# Reading swaps in a nanobody against an Spx/MgsR protein

The target, an Spx/MgsR family RNA polymerase-binding regulatory protein from Aliikangiella: MSNALQVYGIRNCDTVKKALKWLNENQLDTEFHDFKKESLPEAVVAEWFSQIDQKKLINRRGLTWRKLDDSQKALTEPSDLIPLIIENPTLVKRPVVFHQGVWSVGYDESDWQSRFL

The starting binder, a 124-residue nanobody: QVQLQESGGGLVQAGGSLRLSCAASEHTSSIQAMGWFRQAPGKEREFVAAISKFGAITYYADSVKGRFTISRDNAKRTQYLQMSSLKPEDTAVYYCAAAESFKGPKRPEGYDYWGQGTQVTVSS

Co-folded model of the target and the binder:
């Protein structure tokens, strides 16, 4: 582990590509974790729920959500949602980013300028 | 394969401070949590503090809340326990521990690797 900005996402996602390009252009050392290639660790997803509102974290309007059954869609507690996300990682909005103790979700250039620069 | 080495123990007066360190012998990408436990003579090993992989979640025993702070420096593969307002009751051997699972971070059974311990003695 380094002091690098931690980025979780899917490399082929357009928003993630834009985010990684912006980070590189601003000379920010980053460590990218592709959660389509490797499973998300439970501890990492738990950290996301500890700091990120689940309404911002989970995409409830995408295809992956629509394919869930009614009992899965009814889950609301982080303890239930964590295994759901591990089994269905495309439920997570991308990218999810860690820097200096703070997790956030999404690529927001103005926010990132104030936080990382 | 992962070896943990504690340091920073010693003798300190009541009200004083100490910082314990725990260094890991190799890359710890599989580690999901780290913790500190302590054992006084004649007592069971008890939970002190734990921290998640990136540090967003911390846990403390009630007896140390507000006095102890756990932290990580992942670049150095090291975790720290900053101890303040030390009391004679804090006298114990302190053990660093690491877990590959994020289940039961307050229980010794949840940890896969253990250090050999460092003595902390708080005199009145």
């Amino acid at each position: 582990m380094s002091n690098a900005l931690q980025v979780y996402g899917i490399r082929n996602c357009d928003t993630v590509k834009k985010a990684l390009k912006w980070l590189n252009e601003n000379q920010l050392d980053t460590e990218f974790h592709d959660f389509k290639k490797e499973s998300l660790p439970e501890a990492v997803v738990a950290e996301w729920f500890s700091q990120i509102d689940q309404k911002k974290l989970i995409n409830r309007r995408g295809l992956t959500w629509r394919k869930l059954d009614d009992s899965q869609k009814a889950l609301t507690e982080p303890s239930d949602l964590i295994p759901l996300i591990i089994e269905n990682p495309t439920l997570v909005k991308r990218p999810v980013v860690f820097h200096q103790g703070v997790w956030s979700v999404g690529y927001d250039e103005s926010d990132w300028q104030s936080r990382f620069l | 394969q992962v070896q943990l080495q504690e340091s920073g123990g010693g003798l300190v007066q009541a009200g004083g401070s100490l910082r314990l360190s725990c260094a890991a012998s190799e890359h710890t990408s599989s580690i999901q949590a780290m913790g500190w436990f302590r054992q006084a003579p004649g007592k069971e090993r008890e939970f002190v503090a734990a921290i998640s992989k990136f540090g967003a979640i911390t846990y403390y025993a009630d007896s140390v809340k507000g006095r102890f702070t756990i932290s990580r420096d992942n670049a150095k593969r090291t975790q720290y326990l900053q101890m303040s307002s030390l009391k004679p009751e804090d006298t114990a051997v302190y053990y660093c521990a690491a877990a590959e699972s994020f289940k039961g971070p307050k229980r010794p059974e949840g940890y896969d690797y253990w250090g050999q311990g460092t003595q902390v003695t708080v005199s009145s």

The target site spans helical residues E42, A43, V44, A46, E47, S50 and Q51, strand residues Q6, Y8, F98 and W103, and loop residues M1, S2, N3, P41 and G101. All swaps are in the nanobody, which is numbered sequentially rather than by an antibody scheme. Every structure and effect on binding here is a model's prediction, presumably a reasonable guess, but not a measurement.

## 1. K53L

K53, in CDR2, packs against target M1, and its backbone hydrogen-bonds to target E47. What does leucine do here?

Prediction: The swap is predicted to be highly advantageous and is carried forward. L53 keeps the backbone bond but loses M1. Binder Q32, in CDR1, gains hydrogen bonds to the backbone of target E42 and A43, while binder F54 stops packing against E47. Replacing the long, charged side chain may let the loops settle better against the helix.

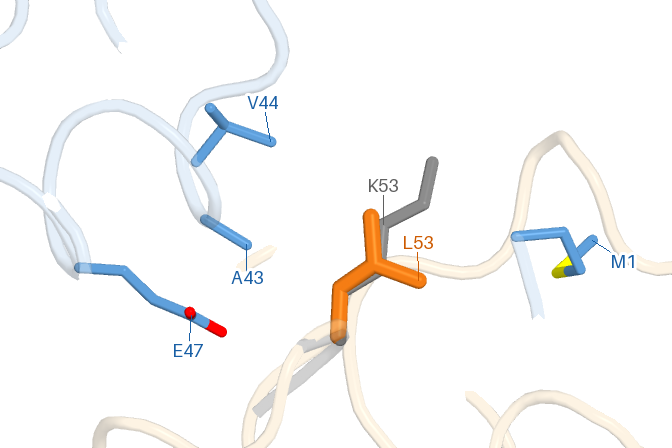
K53L near target M1, A43, V44 and E47, with the old side chain in gray, the new one in orange and target residues in blue. Dashes in these pictures mark polar contacts in a single prediction; the description keeps to bonds found in a majority of the models.

## 2. F54N

The ring of F54, in CDR2, lies against target Q6, V44, F98 and W103, and its backbone bonds to target E47. How does asparagine compare?

Prediction: The variant scores far below the best design so far, with no reliable binding arrangement. A small polar amide probably cannot replace the ring on this largely hydrophobic patch.

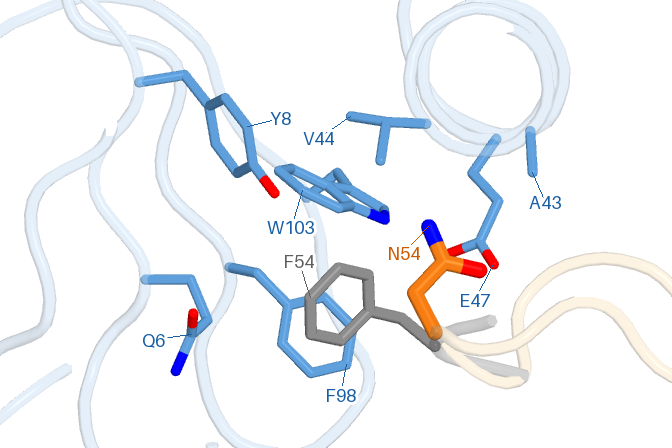
F54N overlaid on the earlier pose, near target Q6, V44, F98 and W103.

## 3. G55L

G55, in CDR2, makes a backbone hydrogen bond to target E47. What happens with leucine?

Prediction: This is computed to be very unfavorable, and the model cannot place the binder with confidence. The loop may need glycine's backbone freedom, or may lack room for a side chain.

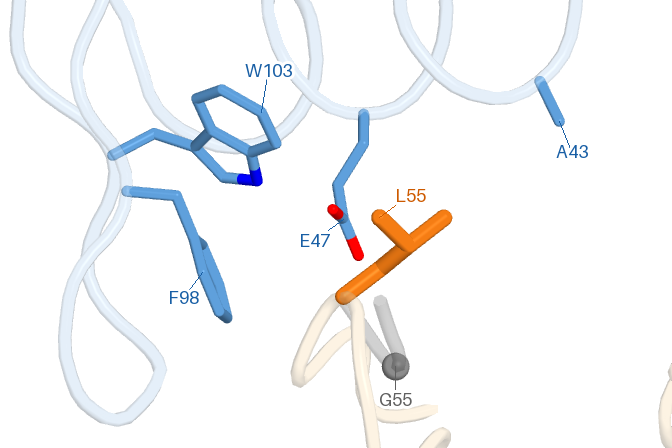
G55L near target A43, E47, F98 and W103.

## 4. L53D, F102L and K103S

L53 bonds to target E47 through its backbone. In CDR3, F102 rests on target E42, A43 and A46, and K103 grazes E42. How do these swaps fare together?

Prediction: The combination is predicted to be severely damaging, leaving no dependable pose. Adding a negative charge and removing a positive one near two target glutamates could hurt, as could losing the ring, but the effects cannot be separated here.

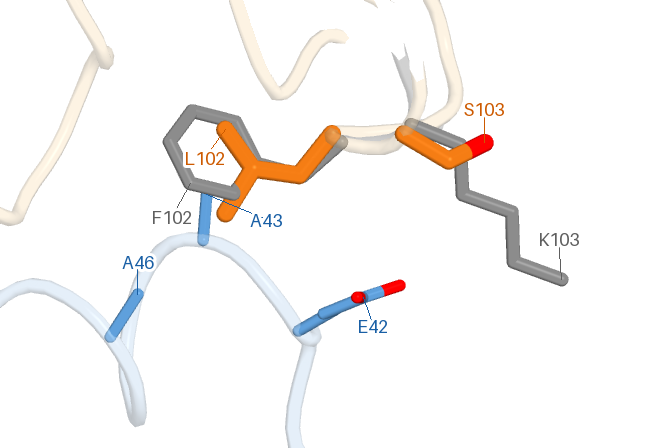
F102L and K103S overlaid on the earlier pose, near target E42, A43 and A46.

## 5. F102Y

F102 covers target E42, A43 and A46. What follows when its ring gains a hydroxyl?

Prediction: Tyrosine scores far below phenylalanine. It touches the same residues, and binder F54 regains its packing on target E47, so the contacts do not explain the drop. The hydroxyl may be poorly accommodated beside the alanines.

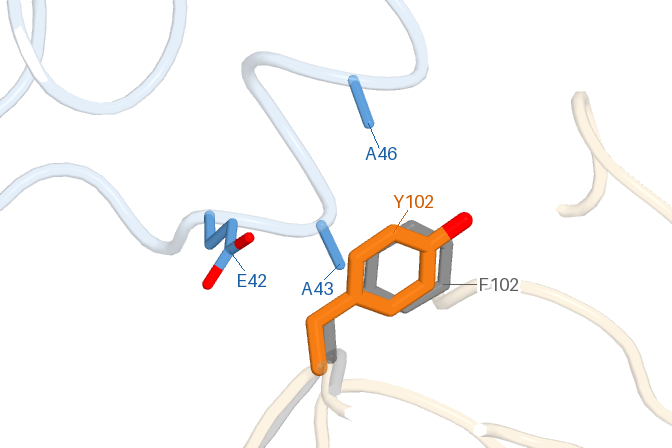
F102Y near target E42, A43 and A46.

## 6. F54P, G55W and F102L

F54 contacts target Q6, V44, F98 and W103, both F54 and G55 make backbone bonds to target E47, and F102 lies on the target helix. What comes of changing all three?

Prediction: The set is computed to be strongly unfavorable, and no convincing complex forms. Proline removes a ring and a backbone NH, while tryptophan adds bulk in place of glycine. Either could disrupt CDR2, though no single swap can be blamed.

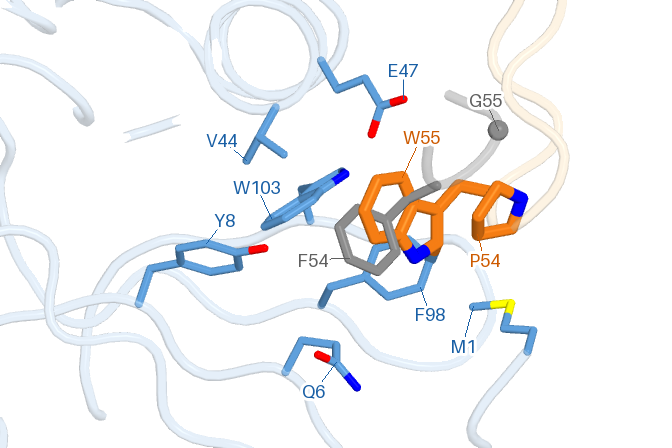
F54P and G55W near target Q6, V44, E47, F98 and W103.

## 7. F102L

F102 spans target E42, A43 and A46. How does leucine perform as the only swap?

Prediction: It is predicted to be damaging. L102 keeps only A43, suggesting that it covers less of the helix than a flat ring does. The binder still docks, so this swap alone does not account for the lost poses in variants 4 and 6.

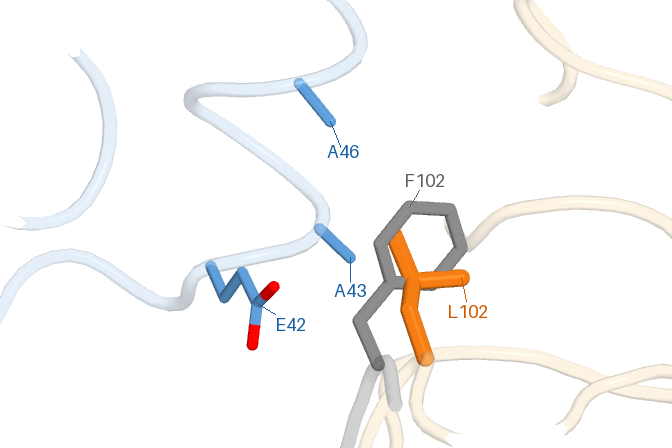
F102L near target E42, A43 and A46.

## 8. I57V

I57, in CDR2, sits against target A46, E47 and S50. What is the effect of valine, one carbon smaller?

Prediction: The variant scores far below the best design so far, and its placement becomes uncertain. Valine may be too short to pack well against this stretch of helix.

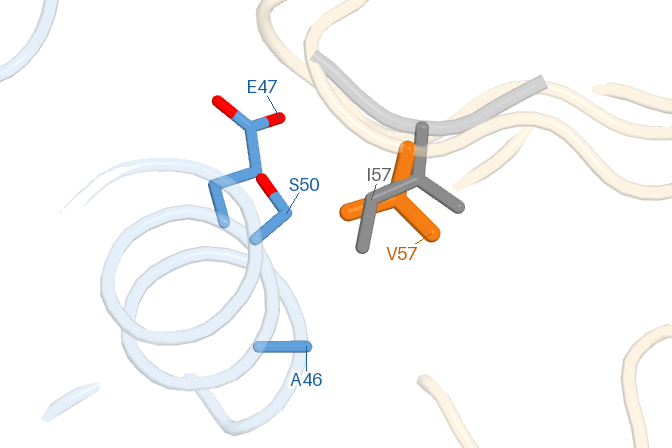
I57V near target A46, E47 and S50.

## 9. A56K

A56, in CDR2, touches target E47 and Q51. How does lysine fare?

Prediction: Lysine is computed to be highly unfavorable, with no trustworthy pose. Although its charge complements E47, its long chain may crowd the site or disturb the loop.

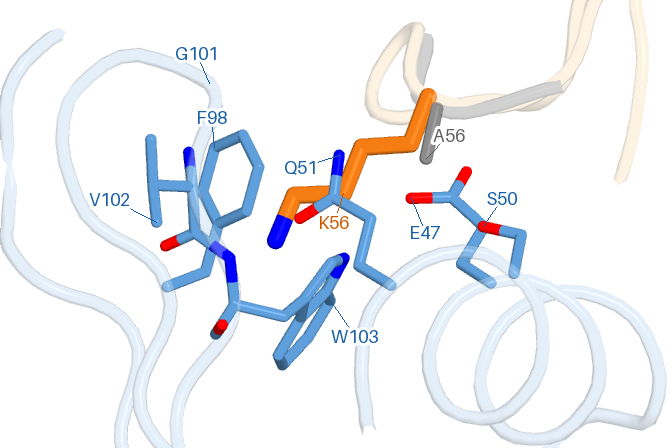
A56K overlaid on the earlier pose, near target E47, S50, Q51 and W103.

## 10. S52Q

S52, in CDR2, both packs against and hydrogen-bonds to target E47. What does glutamine do in its place?

Prediction: The swap is predicted to be very damaging, and the model finds no clear way to dock the binder. Glutamine can donate hydrogen bonds, but is probably too long to reproduce serine's close approach.

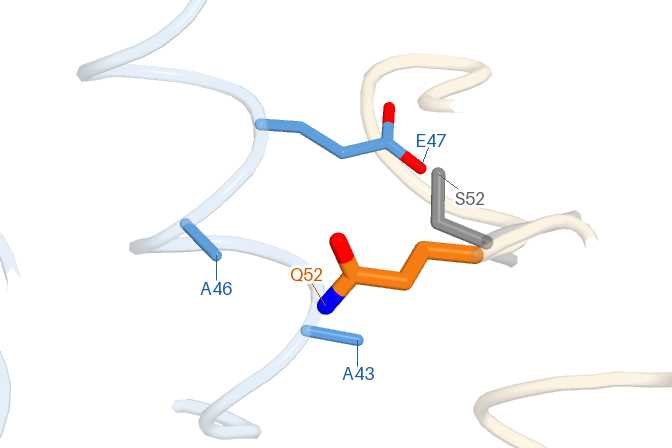
S52Q overlaid on the earlier pose, near target A43, A46 and E47.

## 11. G55D

G55 meets target E47 through a backbone hydrogen bond. What is the outcome with aspartate?

Prediction: Aspartate scores far below glycine and yields no credible pose. Repulsion from E47 may contribute, but uncharged leucine also loses the pose, so limited space or backbone geometry is the likelier shared cause.

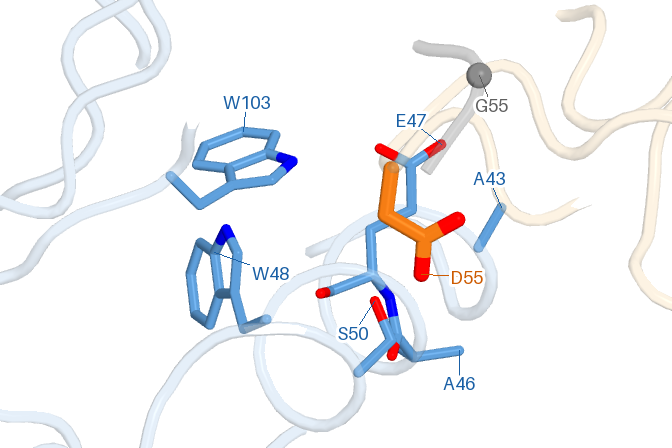
G55D overlaid on the earlier pose, near target A46, E47, S50 and W103.

## 12. I57L

I57 contacts target A46, E47 and S50. How does its isomer leucine compare?

Prediction: Leucine is computed to be favorable and joins K53L in the best design so far. It touches the same three residues, so the gain may lie in finer fit. Leucine branches farther from the backbone and retains the reach that valine lacks.

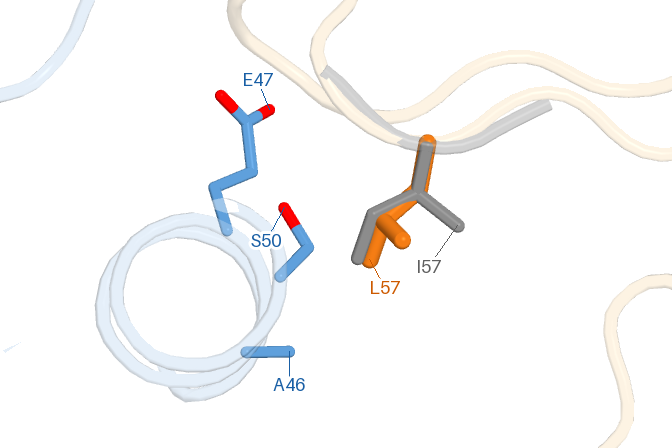
I57L near target A46, E47 and S50.

## 13. L53I

L53 engages target E47 through its backbone. What happens with isoleucine?

Prediction: The swap is predicted to be tolerated, with about the same result, and leucine stays for now. The backbone bond persists, and branching seems to matter little here.

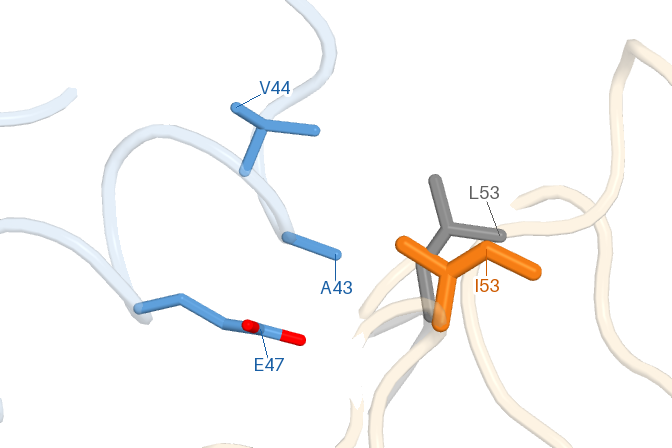
L53I near target A43, V44 and E47.

## 14. A33I, L53I and A56V

A33, in CDR1, has no consistent target contact. L53 and A56 make backbone bonds to target E47, and A56 also packs against it. What do these swaps do together?

Prediction: The variant scores above the best design so far, and all three swaps are carried forward. V56 packs against target E47 and Q51, I53 only brushes E47, and I33 still has no lasting target contact. Binder F54 regains packing on E47, but binder positions 53, 55 and 56 lose their backbone bonds to it, and binder L57 loses target S50.

L53I alone makes little difference, which points toward the other swaps or their combination. V56 may fit the helix more snugly, and I33 may support the loops, but neither is tested alone.

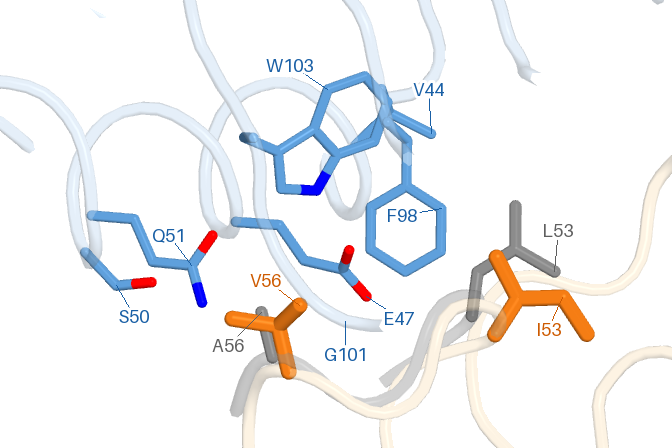
A56V and L53I near target V44, E47, S50 and Q51.

## 15. I53Y

I53 makes only glancing contact with target E47. What does tyrosine bring?

Prediction: Tyrosine is computed to be unfavorable, so isoleucine stays. Y53 likewise just skims E47, while binder F54 gains contact with target Y8. These contacts offer no clear explanation, though the bulky ring may shift the loop.

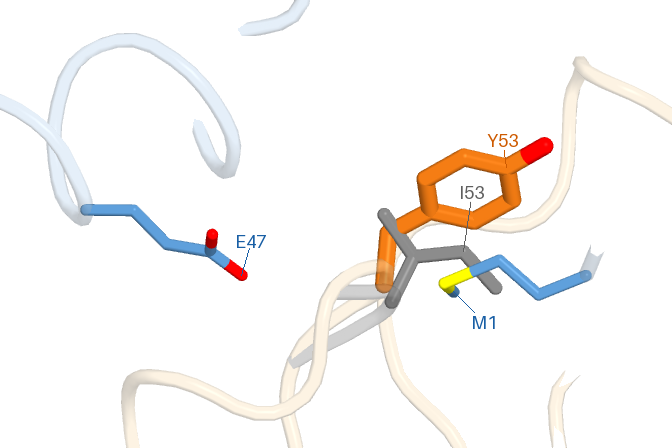
I53Y near target M1 and E47.

## What this target wants from a binder

The best design overall is variant 14, which differs from the start by A33I, K53I, A56V and I57L. It scores far above the start, and its interface is predicted with confidence.

Its sequence: QVQLQESGGGLVQAGGSLRLSCAASEHTSSIQIMGWFRQAPGKEREFVAAISIFGVLTYYADSVKGRFTISRDNAKRTQYLQMSSLKPEDTAVYYCAAAESFKGPKRPEGYDYWGQGTQVTVSS

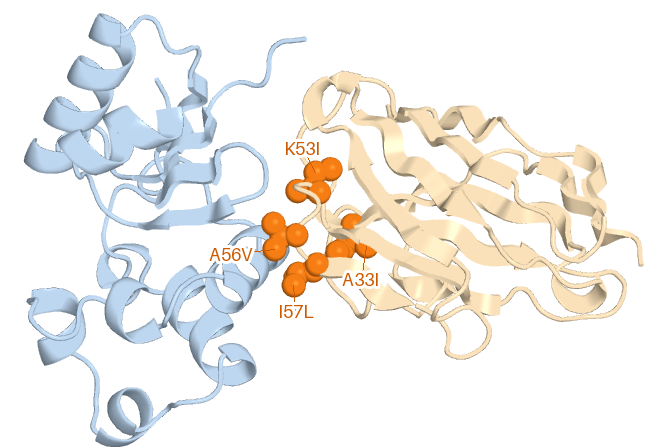
The final complex, with the target in pale blue, the binder in pale orange and side chains that differ from the start as orange spheres.

The predictions favor a CDR2 fitted closely around target E47. Binder S52 and the backbone of F54 hydrogen-bond to that glutamate, while the F54 ring covers target Q6, V44, F98 and W103. Glycine is preferred at binder position 55, even without its own hydrogen bond in the final model.

Compact aliphatic side chains suit the neighboring binder positions: leucine or isoleucine at 53, alanine or valine at 56, and leucine at 57 against target A46 and E47. Outside CDR2, phenylalanine is favored at binder position 102, resting on target E42 in the final model. Binder Q32 bonds to the backbone of target E42 and A43, though no swap tests its importance.

The predictions argue against lengthening binder S52, replacing the F54 ring with a small polar group, giving position 55 a side chain, placing lysine at 53 or 56, or shortening 57. They also disfavor tyrosine at 53, and tyrosine or leucine at 102.